# Antibody substitutions at a helical surface of an MmcQ/YjbR family protein

A methionine at the end of a helix, set among glutamates, marked the site on the target, an MmcQ/YjbR family DNA-binding protein from Bacilli. Variants of an antibody Fv were ranked against this surface. All structures were computed, and every statement about binding came from a prediction of the interface rather than a measurement.

Target sequence: MFEPQIKARIKHFQQFGNSLPHAKVYYRNDWDVYYFDLQGKMFGLMSSTISENSIITLKGEPESNISLREMYSDVTFGYHVNKRHWNSIKLITSEISDQEIDKMIENSYQLVFNKLPLSVRKSFTESD

Starting Fv: VH: QVQLQESGPGLVKPSQTLSLTCSFSGFSQSLKQMVAGWIRQPSGKGLEWLAYIKKGDKGSYNPSLKSRLTISKDTSKNQVSLKITSVTAADTAVYFCARLSTHDFDYWGQGTLVTVSS VL: DIQMTQSTSSLSASVGDRVTITCRASQRISNTVAWYQQKPGKAVKLLIYYISSLESGVPSRFSGSGSGTDYTLTISSLQQEDFATYFCQQAYEQTITFGQGTKLEIK

The predicted pose of the binder on its target:
């Protein structure tokens, strides 16, 4: 019963990540994950498999990451990434809505965007 | 259809315990799976966070008020409650319940006025 | 203990004006900054979360920016329905504090 839900979430979060300015979400054969890419910098990783252990791993501020892990049992330390700056979220979660995960994806994007060189960041802004 | 509704006594005498209840309806998530909290606003003043209740029914409290506050959850009734002991006139305020989504309150009740007066 | 200060308690403006409301943290904080709108007789409404992300259903004339200690809410072309009180909020280190509010009034 969880397979349709996880499949829909994997599709939704790919679409959401791809909707962010200049972001690309693509499958990486070497890591067997969906890779969330902003100008060559990672802002997320997501399981490609449909499993009760499928996760999405996102960047956050260290204190915010602690707060989320205390608030939600389905949020854990980032899998195979820096544990201060990354959390993992179970895609089977019933504690966290798709909208809430979308907010976490937007936040991860923004944190990576803010570390891009100023010239790159300004090129995202277009005049009318 | 999503609704948070505060219920309280309206009038409370000094030194008594103020008890508030918030009822949740219309959410796709059950209250068991939500983080909910309380915020108050004295007349003509700003907002003051009081508490929220986490998974496992553990409360987080405003440190300045922690000794007087107790937050609890009754998932069978879809209710979150707040108690404030030893009230004074300084506790006169509109009391809001709200849902905490990650780090922000995305749904608020309309608020209930509580007046502390003899 | 982190304080959020809105130095302007009241602001007069006309429909069509660009309005900027500021909020200053007592120390550097994380990006967990939100902005709220409060009108008499209505539920408080979330406008902006994570400094600059627009809540669903909020008009695009609202925007947020800032870093470190300094944060702003901007309304690019003020509408009649935007006259309200605006609060900033931080959620750094598992505590939540609000600014004291800025009331936006018709000039």
């Amino acid at each position: 019963m969880f397979e349709p839900q996880i499949k829909a979430r994997i599709k939704h979060f790919q679409q959401f990540g791809n909707s962010l300015p200049h972001a690309k979400v693509y499958y990486r054969n070497d890591w067997d994950v969906y890779y969330f890419d902003l100008q060559g910098k990672m802002f997320g990783l997501m399981s490609s498999t449909i499993s009760e252990n499928s996760i999405i791993t996102l960047k956050g501020e260290p204190e915010s990451n602690i707060s989320l892990r205390e608030m939600y049992s389905d949020v854990t330390f980032g899998y195979h990434v820096n544990k201060r700056h990354w959390n993992s979220i179970k895609l089977i979660t019933s504690e966290i809505s798709d909208q809430e995960i979308d907010k976490m994806i937007e936040n991860s994007y923004q944190l990576v965007f803010n570390k891009l060189p100023l010239s790159v960041r300004k090129s995202f802004t277009e005049s009318d | 259809q999503v609704q948070l509704q505060e219920s309280g006594p309206g009038l409370v005498k000094p030194s008594q315990t103020l008890s508030l209840t918030c009822s949740f309806s219309g959410f796709s998530q059950s209250l068991k799976q939500m983080v909910a909290g309380w915020i108050r606003q004295p007349s003509g003043k700003g907002l003051e966070w009081l508490a929220y209740i986490k998974k496992g029914d553990k409360g987080s409290y405003n440190p300045s008020l922690k000794s007087r506050l107790t937050i609890s959850k009754d998932t069978s009734k879809n209710q979150v409650s707040l108690k404030i002991t030893s009230v004074t006139a300084a506790d006169t305020a509109v009391y809001f319940c709200a849902r905490l989504s990650t780090h922000d309150f995305d749904y608020w009740g309309q608020g209930t006025l509580v007046t502390v007066s003899s | 203990d982190i304080q959020m200060t809105q130095s302007t308690s009241s602001l007069s403006a006309s429909v069509g004006d660009r309005v900027t409301i500021t909020c200053r943290a007592s120390q550097r904080i994380s990006n967990t900054v939100a902005w709220y709108q409060q009108k008499p007789g209505k539920a408080v409404k979330l406008l902006i979360y994570y400094i600059s992300s627009l809540e669903s259903g909020v008009p695009s004339r609202f925007s947020g920016s800032g870093s470190g200690t300094d944060y702003t809410l901007t309304i690019s072309s003020l509408q009649q329905e935007d006259f309200a009180t605006y609060f900033c909020q931080q959620a750094y280190e598992q505590t939540i504090t609000f600014g004291q509010g800025t009331k936006l009034e018709i000039k």

Numbering ran sequentially along each chain, not by an antibody scheme. Antibody residues are labelled heavy or light, and all others belong to the target. Each trial was compared with the parent sequence, meaning the best design up to that point.

## CDR-H3 and CDR-L2

Trial 1 changed heavy His103 to Asp in CDR-H3, and the interface was predicted to bind far worse. The histidine had formed a hydrogen bond with Ser64 and rested against Ser64 and Leu68. The variant could not be placed reliably, but a small carboxylate was probably a poor replacement for a ring beside leucine.

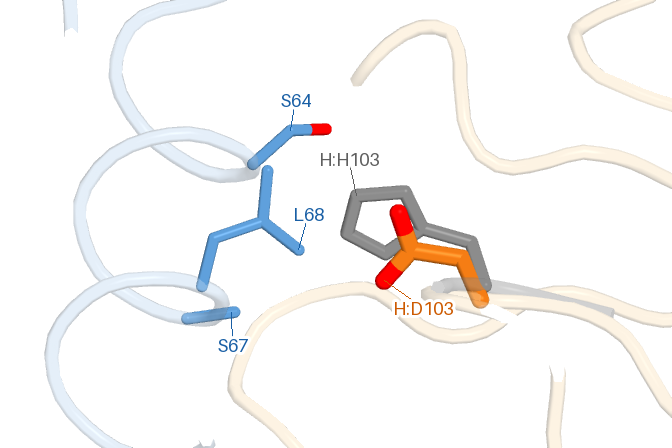
Heavy His103 to Asp is shown with Ser64, Ser67 and Leu68, with the old side chain gray, the new one orange and target residues blue. Dashes in these pictures mark polar contacts in a single prediction; the description keeps to bonds found in a majority of the models.

Trial 2 changed light Ser52 to Ala in CDR-L2, and according to the prediction, the variant bound worse than the parent sequence. The serine had made no consistent contact with the target, and the variant's position was uncertain, so contacts did not explain the loss.

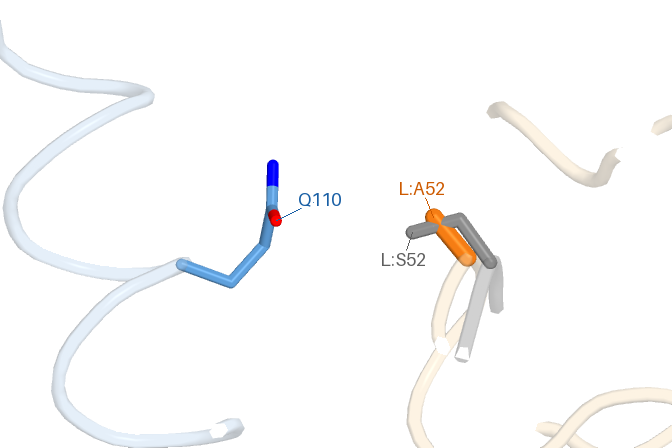
Light Ser52 to Ala is shown with target Gln110.

## The heavy-chain loops across the site

In trial 3, heavy Lys54 to Ala in CDR-H2 improved predicted target engagement. The lysine had only grazed Glu70, whereas the alanine lay against Met71. Neighbouring heavy Lys55 left Glu95, met Glu70 and Met71, and gained a hydrogen bond to the Arg69 backbone. Removing a long, charged side chain may have let the loop settle against the end of the helix. The substitution was carried forward.

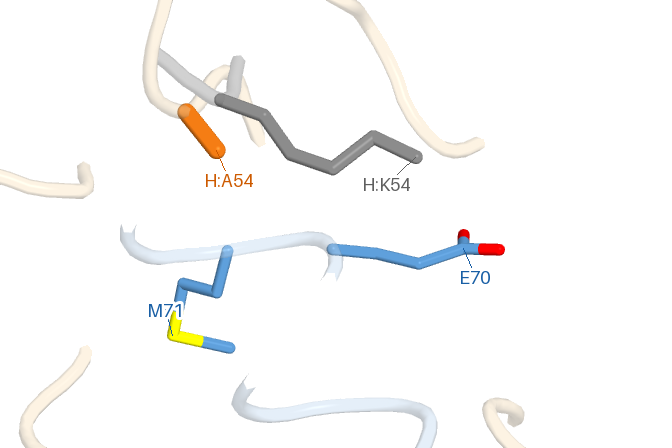
Heavy Lys54 to Ala is shown with target Glu70 and Met71.

Trial 4 changed heavy Gln33 to Glu in CDR-H1, and the computed strength of binding stayed about the same. In the parent sequence, the glutamine had leaned on Glu95, while the glutamate touched Ser94 and formed a hydrogen bond with it. Light Glu55 also regained a salt bridge with Lys103. These contacts brought no evident net benefit, and glutamine was retained.

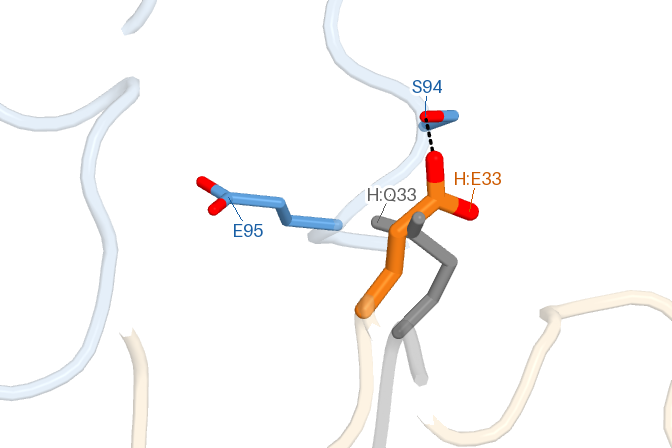
Heavy Gln33 to Glu is shown with target Ser94 and Glu95.

Trial 5 changed heavy His103 to Gly, and the modelled interface bound far worse. No dependable arrangement of the complex emerged. Glycine has no side chain to reach Ser64 or Leu68 and can loosen a loop. Together with the aspartate result, this suggested that losing the ring's packing mattered, beyond any effect of charge.

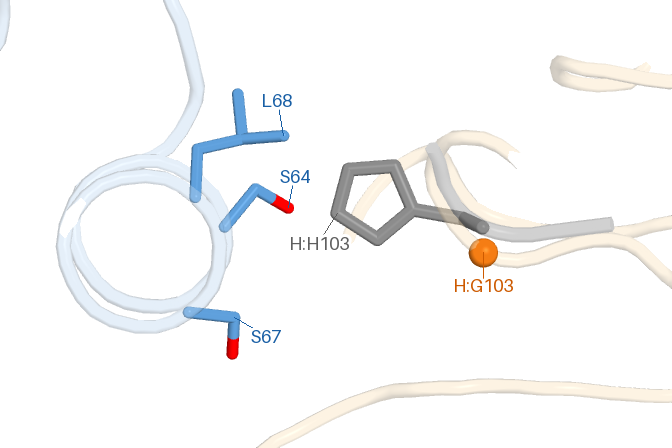
Heavy His103 to Gly is shown with target Ser64, Ser67 and Leu68.

Trial 6 changed heavy Tyr52 to Ser in CDR-H2, and the variant was predicted to bind far worse than the parent sequence. The tyrosine had lain against Met71, a typically favorable pairing of an aromatic ring with methionine. The variant's placement was unresolved, but serine was probably too small and polar to cover that surface.

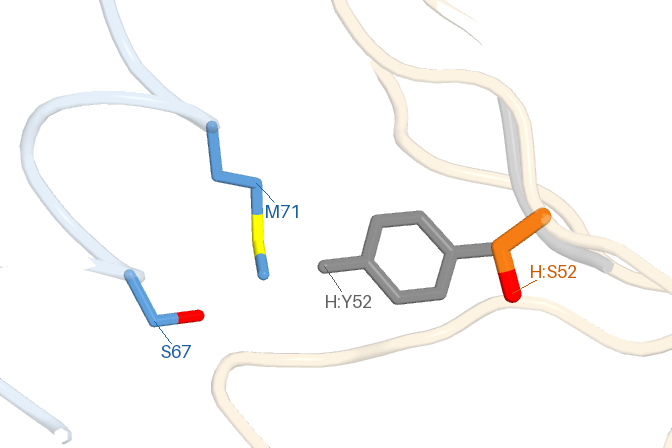
Heavy Tyr52 to Ser is shown with target Ser67 and Met71.

In trial 7, heavy Ser101 to Asn in CDR-H3 sharply reduced predicted engagement. The serine had sat against Glu100 and made hydrogen bonds to Glu100 and Lys103, with its backbone also bonding to Lys103. The variant gave no trustworthy model. Although asparagine can form hydrogen bonds, its larger amide may not have fitted where the hydroxyl did.

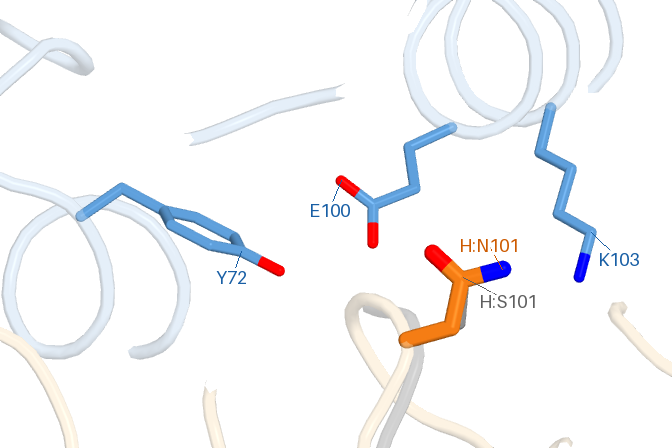
Heavy Ser101 to Asn is shown with target Tyr72, Glu100 and Lys103.

Trial 8 changed heavy Val35 to Met in CDR-H1, and the expected strength of binding fell. The valine had touched Met71, and the longer side chain reached Tyr72 as well. However, heavy Lys55 lost its contact with Glu70 and its bond to the Arg69 backbone, while the hydrogen bond from heavy His103 moved from Ser64 to Ser67. The extra bulk appeared to disturb nearby interactions, and valine was kept.

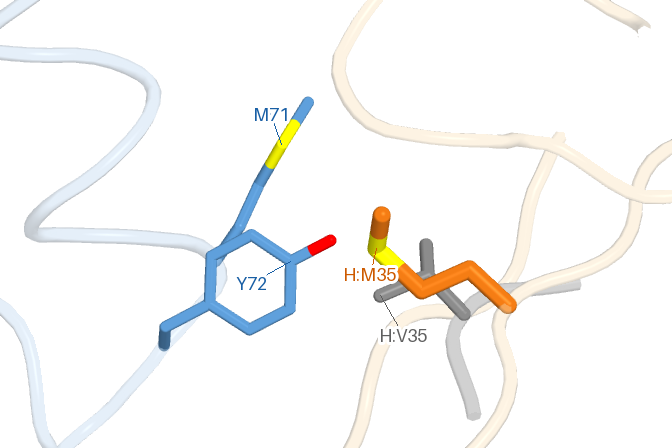
Heavy Val35 to Met is shown with target Met71 and Tyr72.

## CDR-H1 at the Ser94 loop and CDR-H3 at the helices

Trial 9 changed heavy Gln33 to Asp, and the interface was computed to bind far better. Aspartate kept the contact with Glu95 despite their like charges, and added packing and a hydrogen bond with Ser94. Heavy Lys55 exchanged a hydrogen bond to the Tyr72 backbone for one between its own backbone and that of Met71, and light Glu55 regained its salt bridge with Lys103. Glutamate had made similar Ser94 contacts without benefit, so the shorter reach of aspartate may have seated the loop better. This variant became the parent sequence.

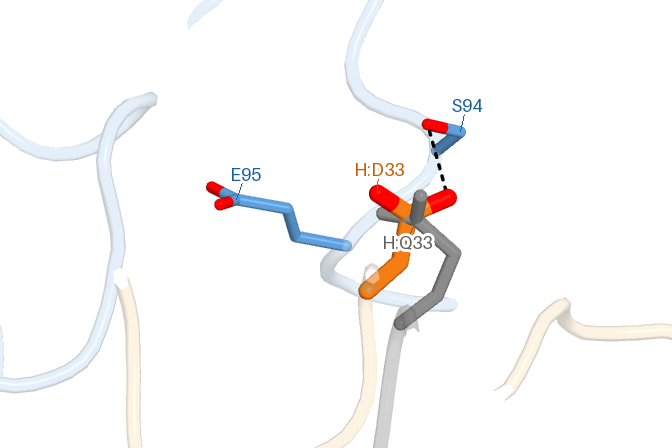
Heavy Gln33 to Asp is shown with target Ser94 and Glu95.

Trial 10 changed heavy Asp33 to Ser, and according to the prediction, the variant bound far worse than the parent sequence. Serine still touched Glu95 but bonded to the backbone of Ser94. Hydrogen bonds were lost between heavy Gln29 and Ser94, heavy Lys55 and Met71, and heavy Thr102 and Tyr72, although heavy Ser101 regained its bonds to Lys103. A short polar side chain alone therefore seemed insufficient, even with the like-charge pairing removed.

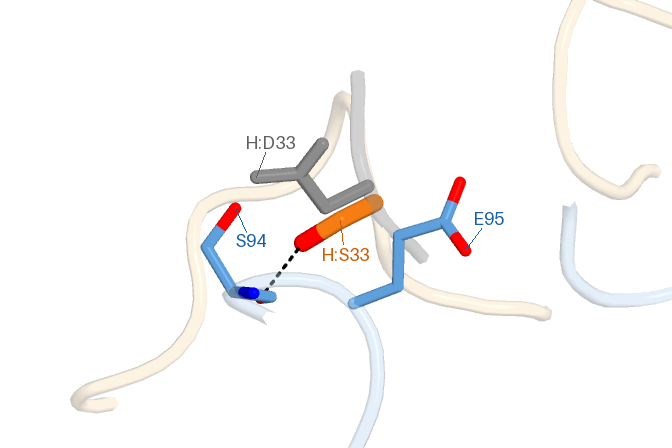
Heavy Asp33 to Ser is shown with target Ser94 and Glu95.

In trial 11, heavy Ser101 to Lys greatly reduced modelled engagement. The serine had touched Glu100 and formed a hydrogen bond with it. Lysine might in principle have paired with that glutamate, but no reliable complex was obtained. As with asparagine, lack of room was a plausible cause, perhaps compounded here by repulsion from Lys103.

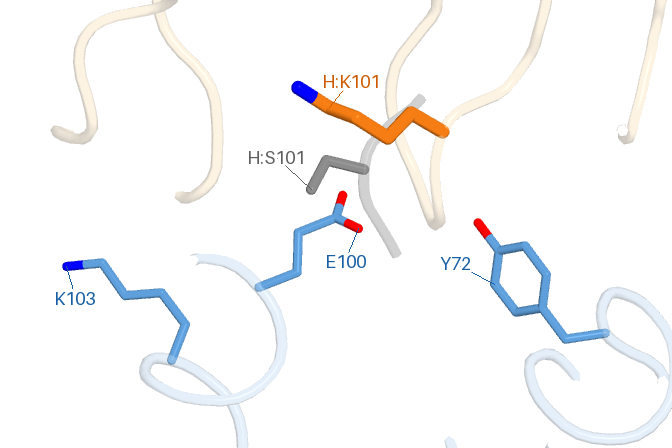
Heavy Ser101 to Lys is shown with target Tyr72, Glu100 and Lys103.

Trial 12 changed heavy Asp33 to Tyr, and the predicted strength of binding declined. Tyrosine lay against Ser94 and Glu95 but lacked the aspartate's hydrogen bond to Ser94. Heavy Asp106 no longer sat near the similarly charged Glu100, yet this did not compensate. Across the residues tried here, the combination of short length and a carboxylate appeared most suitable, and aspartate stayed.

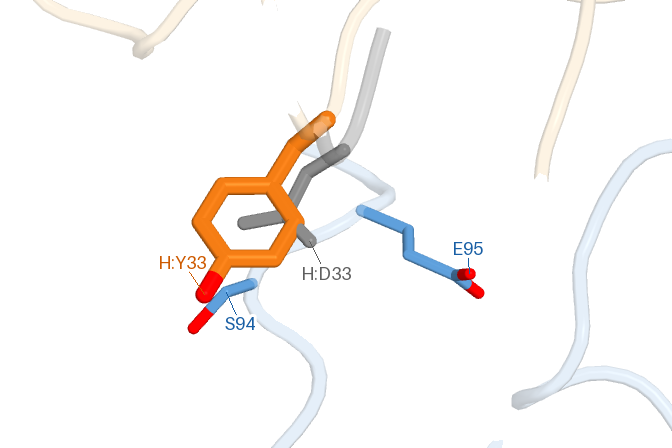
Heavy Asp33 to Tyr is shown with target Ser94 and Glu95.

Trial 13 changed heavy Thr102 to Leu in CDR-H3, and the interface was predicted to bind far better. Threonine had touched Leu68 and Met104, with a hydrogen bond from its backbone to Tyr72. Leucine preserved these interactions and extended its packing to Tyr72, Glu100 and Lys103, probably filling a largely nonpolar recess between the helices. Heavy His103 lost its hydrogen bond to Ser64, which suggested that this bond was dispensable. The substitution was carried forward.

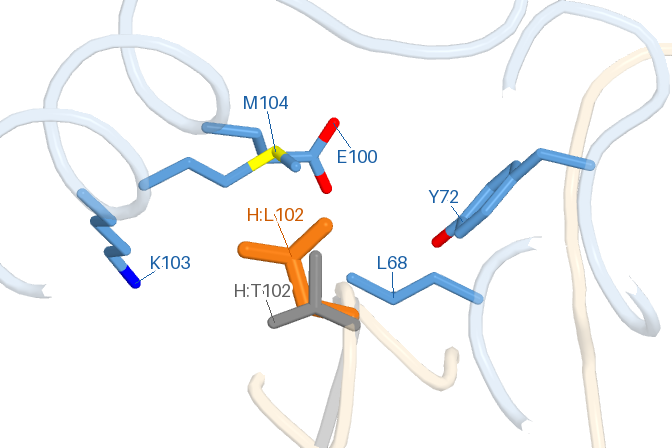
Heavy Thr102 to Leu is shown with target Leu68, Tyr72, Glu100, Lys103 and Met104.

Trial 14 changed heavy Leu102 to Val, and the variant was computed to bind far worse than the parent sequence. Valine kept the backbone bond to Tyr72 but nestled against only Glu100 and Met104. Heavy His103 recovered its bond to Ser64, while light Asn31 lost contact with Glu61. Valine, like threonine, is short and branches close to the backbone, so reach and shape seemed to matter beyond nonpolar character alone.

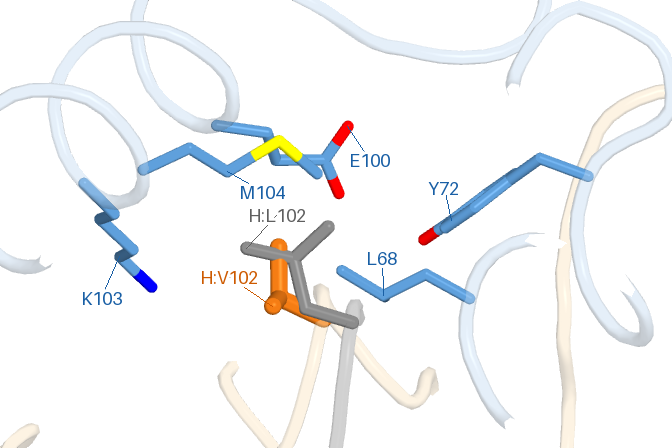
Heavy Leu102 to Val is shown with target Leu68, Tyr72, Glu100, Lys103 and Met104.

## The whole interface

The best design was that of trial 13, which combined heavy Lys54 to Ala, heavy Gln33 to Asp and heavy Thr102 to Leu. Its interface was modelled with confidence, and it was predicted to bind far better than the starting Fv.

Final Fv: VH: QVQLQESGPGLVKPSQTLSLTCSFSGFSQSLKDMVAGWIRQPSGKGLEWLAYIAKGDKGSYNPSLKSRLTISKDTSKNQVSLKITSVTAADTAVYFCARLSLHDFDYWGQGTLVTVSS VL: DIQMTQSTSSLSASVGDRVTITCRASQRISNTVAWYQQKPGKAVKLLIYYISSLESGVPSRFSGSGSGTDYTLTISSLQQEDFATYFCQQAYEQTITFGQGTKLEIK

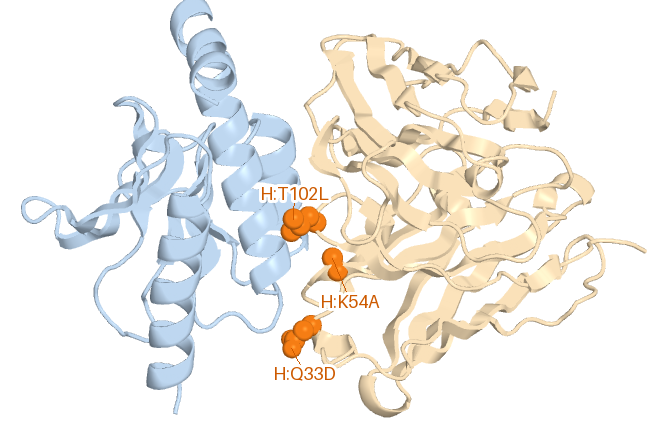
The final complex is shown with the target pale blue, the binder pale orange and the side chains that differ from the start as orange spheres.

The light chain lined the helices, with light Tyr49 and light Tyr50 against Lys103, light Glu55 in a salt bridge with that lysine, and light Asn31 bonded to Asn107. Heavy Lys58 paired with Glu70. None of these positions was varied, so their individual contributions remained unknown.

Overall, the predictions favored a binder that covered the target's nonpolar patch and met its acidic rim with short polar side chains. This meant leucine at heavy 102 among Leu68, Tyr72 and Met104, a histidine ring at heavy 103 against Ser64 and Leu68, and an aromatic residue at heavy 52 with compact ones at heavy 35 and heavy 54 around Met71. At the rim, they favored serine at heavy 101 beside Glu100 and aspartate at heavy 33 beside Ser94. They disfavored added bulk at heavy 35 or heavy 101, lysine at heavy 54, loss of the rings at heavy 52 or heavy 103, and short branched side chains at heavy 102.